# Antibody variants against thioredoxin-dependent peroxiredoxin

The target is thioredoxin-dependent peroxiredoxin: MPLAVGDLAPDFVLPAHDGSQVRLSDLRGQRVILWFYPEAMSPGCTQQACGFRDSIEALAAEDLTVLGISRDKVERLTRFAERDAIPFPLLSDEDLQVHLAYDTFGEKQLYGKTVQGVRRTTLVVDAEGRIEHAFYNTKAKNHVEMLRKRLGF

The starting antibody Fv, numbered sequentially along each chain: VH: EVQLVESGGGLVQPGRSLRLSCTASGFTFSDSAMDWVRQAPGKGLEWVAEIRSKQNDYHTEYAESVKGRFTISRDDSKSIVYLQMNSLRTEDTALYYCTRMPQLNFALGNKDYMPVWGKGTTVTVSS VL: DIQMTQSPSSVSASVGDRVTITCRASQSIHIILNWYQQKPGKAPKLLIYKANRLQSGVPSRFSGSGSGTDFTLTISSLQPEDFASYFCQQYLGRPRTFGGGTKVEME

All structures here are computed models, and the binding outcomes drawn from them are predictions rather than measurements.

## Round 1: Light-chain I31N

Light-chain I31, in CDR-L1, rests against target E57. Does I31N help or hurt predicted binding?

It hurts badly, and the starting design remains the parent sequence. The asparagine finds no stable contact, and light-chain I32, R53 and L92 lose contacts too. Isoleucine's nonpolar bulk probably helps seat this side of the antibody.

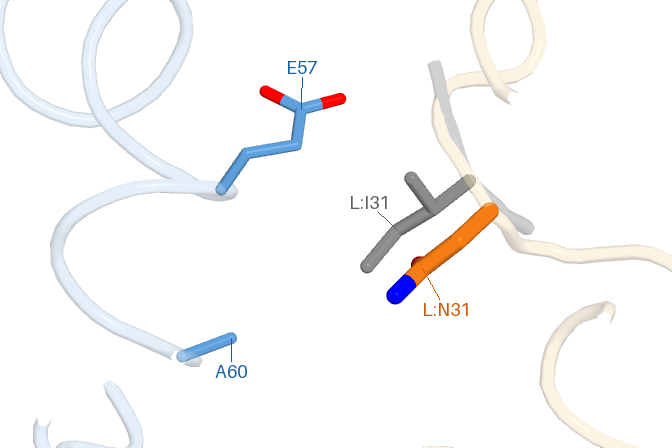
Light-chain I31N, with the old side chain in gray, the new one in orange, and target E57 and A60 in blue. Throughout, dashed lines are the polar contacts of just the one model drawn; only those that persist from model to model count as bonds in the text.

## Round 2: Light-chain L92V

Light-chain L92, in CDR-L3, lies against target A85 and P87. What does L92V do to affinity?

Predicted affinity decreases, so the mutation is dropped. Valine only grazes target A85, while light-chain I32 and R53 also lose contacts. The shorter side chain seems unable to span this nonpolar patch.

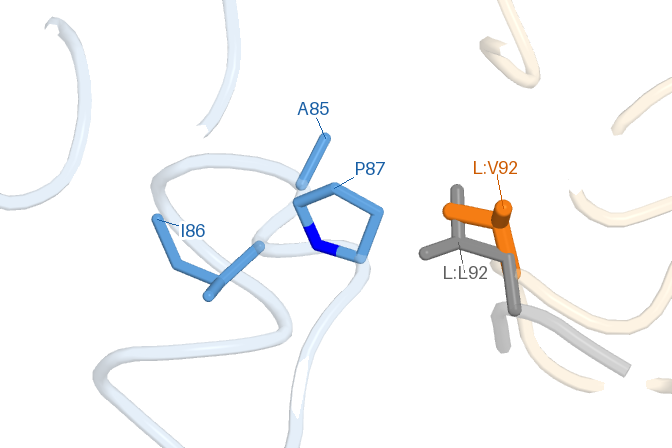
Light-chain L92V beside target A85, I86 and P87.

## Round 3: Heavy-chain N110S

Heavy-chain N110, in CDR-H3, just brushes target D26. Does the N110S variant bind more tightly than the parent sequence?

No, predicted binding is essentially unchanged, and asparagine stays. Serine makes the same glancing contact, suggesting that either small polar residue will serve.

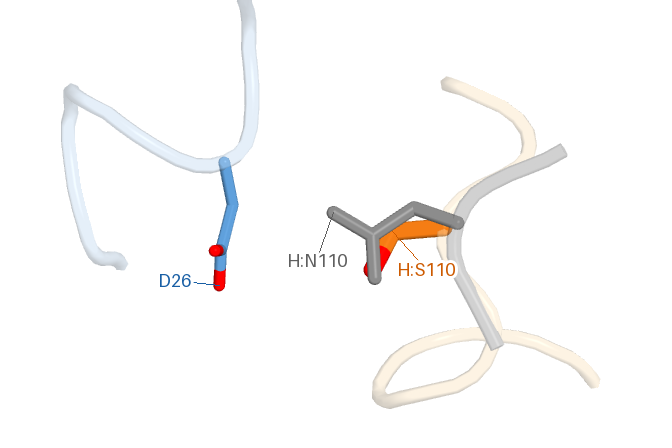
Heavy-chain N110S with target D26.

## Round 4: Heavy-chain D112E

Heavy-chain D112, in CDR-H3, has no lasting contact with the target. Does D112E help or hurt?

It hurts predicted binding severely and is discarded. The variant cannot be placed reliably on the target, so contacts offer no explanation. Aspartate may support the loop's shape in a way the longer glutamate cannot.

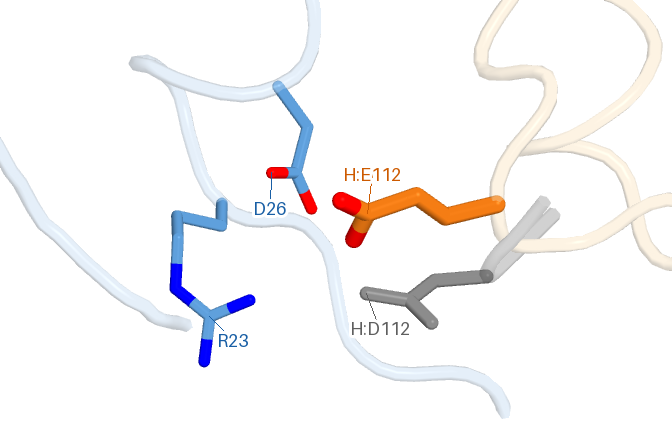
Heavy-chain D112E with target R23 and D26.

## Round 5: Heavy-chain D31E

Heavy-chain D31, in CDR-H1, sits against target Q21. How does D31E affect affinity?

It has no discernible effect on computed affinity and is not kept. Glutamate retains that contact and adds a salt bridge to target R23. The cost of shedding water and ordering a longer side chain may cancel the attraction.

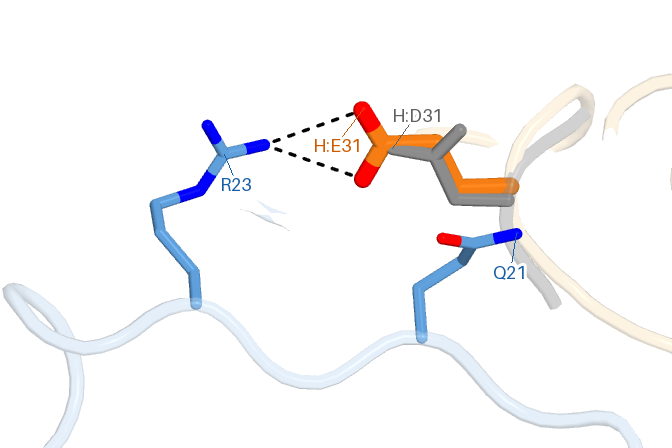
Heavy-chain D31E near target Q21 and R23.

## Round 6: Heavy-chain N105E

Heavy-chain N105, in CDR-H3, touches target P89. Does the N105E variant bind more tightly than the parent sequence?

No; predicted binding is much weaker, and the mutation is dropped. Glutamate contacts target V22 and P89 and hydrogen-bonds to S20, but approaches the negatively charged D18. Light-chain I31 and R53 also lose contacts. Charge repulsion plausibly outweighs the new hydrogen bond.

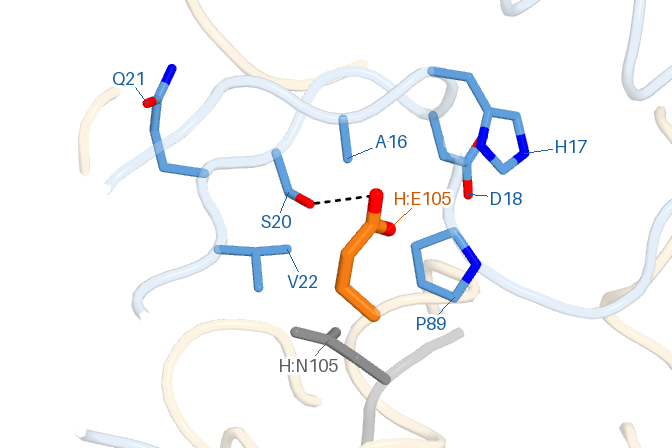
Heavy-chain N105E among target D18, S20, V22 and P89.

## Round 7: Light-chain R94H

Light-chain R94, in CDR-L3, makes no consistent target contact in the parent sequence. Does R94H help or hurt?

It hurts predicted binding greatly, so arginine stays. The model gives no trustworthy bound arrangement, leaving the cause uncertain. Arginine's length or charge may matter indirectly.

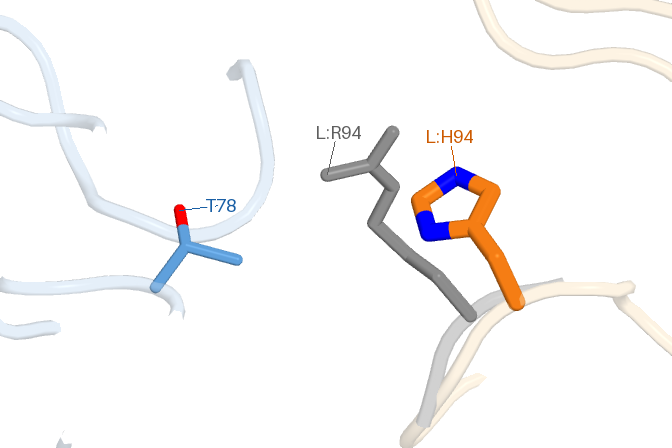
Light-chain R94H laid onto the earlier design's pose, with target T78.

## Round 8: Heavy-chain N56F

Heavy-chain N56, in CDR-H2, skims target A16, G19, S20 and V74. What is the effect of N56F on affinity?

Predicted affinity increases, and this variant becomes the parent sequence. Phenylalanine presses against target D18, G19, V74 and T78. Its broad ring probably fills space that asparagine leaves open, more than offsetting contacts lost at light-chain I31 and R53.

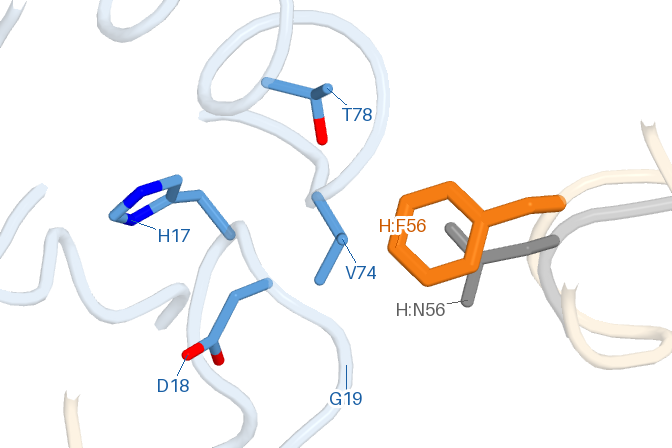
Heavy-chain N56F with target D18, G19, V74 and T78, the old binder laid onto the new pose.

## Round 9: Light-chain H30I

Light-chain H30, in CDR-L1, nestles against target R53, I56 and P87. Does H30I make the parent sequence bind more tightly?

No; modelled binding is far weaker, and histidine stays. Isoleucine keeps target I56 and P87 but misses target R53, and heavy-chain F56 loses target T78. A flat, polar ring may suit the neighboring arginine better than a branched hydrocarbon does.

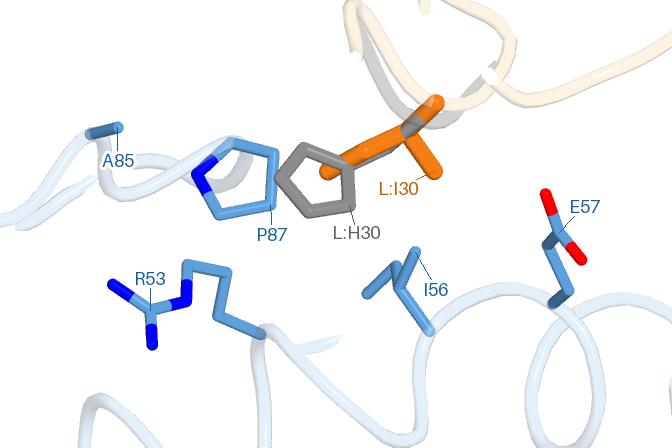
Light-chain H30I beside target R53, I56 and P87.

## Round 10: Heavy-chain Q55M

Heavy-chain Q55, in CDR-H2, only grazes target G19 and V74 in the current parent sequence. Does Q55M help or hurt?

It helps predicted binding greatly and is carried forward. Methionine settles against target P15 and Q21 as the antibody shifts position. Heavy-chain D31 and S53 engage target Q21 and heavy-chain R52 meets target G19, while heavy-chain F56, L108 and Y113 give up some contact. A flexible, nonpolar side chain likely suits the proline, though the shift may supply part of the gain.

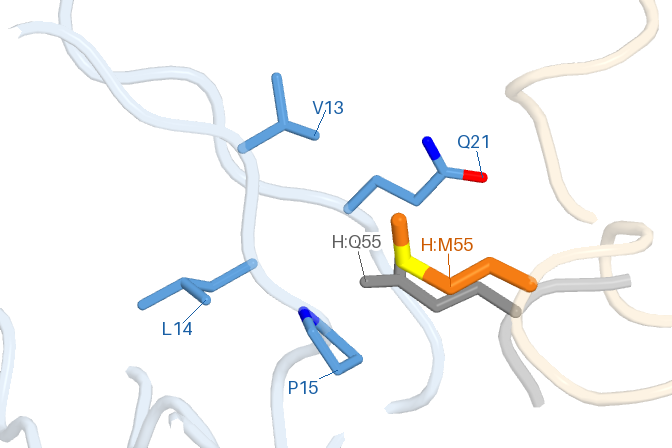
Heavy-chain Q55M with target P15 and Q21, the old binder laid onto the new pose.

## Round 11: Heavy-chain N105V

Heavy-chain N105 now leans on target V22. How does N105V change affinity?

Computed affinity increases, and valine joins the parent sequence. It contacts target V22, L27 and P89, a hydrophobic cluster that probably prefers a compact hydrocarbon to an amide. Heavy-chain F106 gains a backbone hydrogen bond to target Q30, heavy-chain L108 reaches that same residue, and light-chain L92 regains target A85.

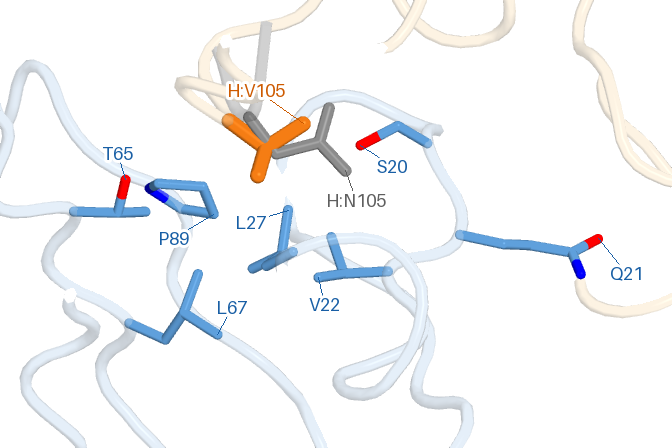
Heavy-chain N105V among target V22, L27 and P89.

## Round 12: Heavy-chain V105W

Heavy-chain V105 sits among target V22, L27 and P89. Does the V105W variant bind more tightly than the parent sequence?

No; predicted binding is weaker, so valine stays. Tryptophan touches the same cluster, but heavy-chain L104 loses its packing against target D18, and heavy-chain L108 lets go of target Q30. The large ring likely displaces neighboring parts of the loop.

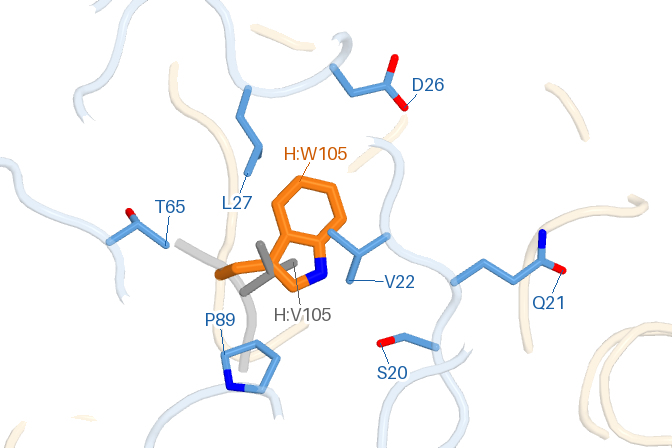
Heavy-chain V105W with target V22, L27 and P89.

## Round 13: Heavy-chain Y113S

Heavy-chain Y113, in CDR-H3, lies against target D26 and hydrogen-bonds to it and to the backbone of target R23. What does Y113S do to affinity?

Predicted affinity decreases, and tyrosine is retained. Serine holds no stable contact, presumably because its hydroxyl cannot reach as far. Heavy-chain L108 also loses packing against target Q30 and D63, although heavy-chain V105 picks up target T65.

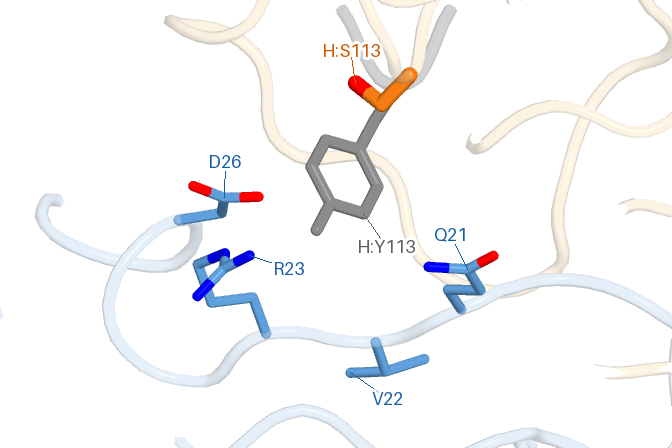
Heavy-chain Y113S near target R23 and D26.

## Round 14: Light-chain L92E

Light-chain L92 rests on target A85 and P87. Does L92E help or hurt?

It hurts predicted binding sharply and is discarded. Glutamate merely skims both residues, and heavy-chain V105, L108 and N110 lose contacts. Together with L92V, this suggests that the position needs both nonpolar character and leucine's reach.

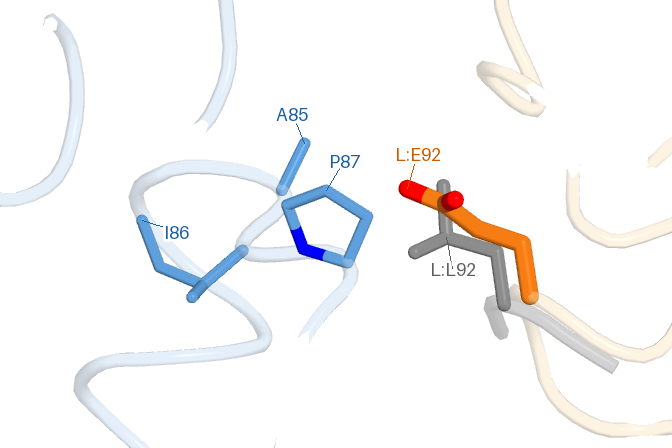
Light-chain L92E beside target A85, I86 and P87.

## Which design ranks highest?

The best design carries heavy-chain Q55M+N56F+N105V. It is predicted to bind far better than the start, and its interface is modelled with confidence.

Its sequence: VH: EVQLVESGGGLVQPGRSLRLSCTASGFTFSDSAMDWVRQAPGKGLEWVAEIRSKMFDYHTEYAESVKGRFTISRDDSKSIVYLQMNSLRTEDTALYYCTRMPQLVFALGNKDYMPVWGKGTTVTVSS VL: DIQMTQSPSSVSASVGDRVTITCRASQSIHIILNWYQQKPGKAPKLLIYKANRLQSGVPSRFSGSGSGTDFTLTISSLQPEDFASYFCQQYLGRPRTFGGGTKVEME

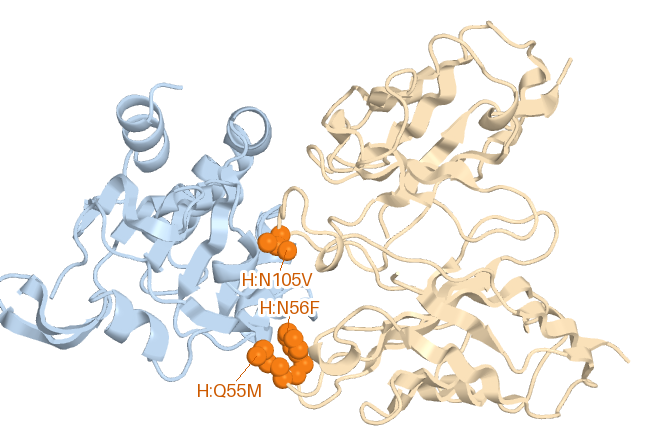
The whole final complex, with the target in pale blue, the binder in pale orange, and the side chains of heavy-chain Q55M+N56F+N105V as orange spheres.

## What does this target want from a binder?

The predictions favor well-fitted nonpolar side chains on the heavy chain: flexible M55 against target P15 and Q21, aromatic F56 over target G19 and V74, and compact V105 among target V22, L27 and P89. Heavy-chain Y113 supplies a hydroxyl with enough reach for target R23 and D26. Heavy-chain L104 covers target P87, F88 and P89, though no mutation tests it.

On the light chain, they favor the ring of H30 beside target R53, nonpolar I31 against target I56 and E57, and the full length of L92 on target A85 and P87.

They disfavor glutamate near target D18 or on the A85 and P87 patch, an oversized residue at heavy-chain 105, and shorter side chains at heavy-chain 113 or light-chain 92. An added salt bridge from heavy-chain 31 brings no predicted gain. Heavy-chain D112 and light-chain R94 are best left alone: neither holds the target steadily in the starting model, yet the mutation tried at each sharply weakens predicted binding.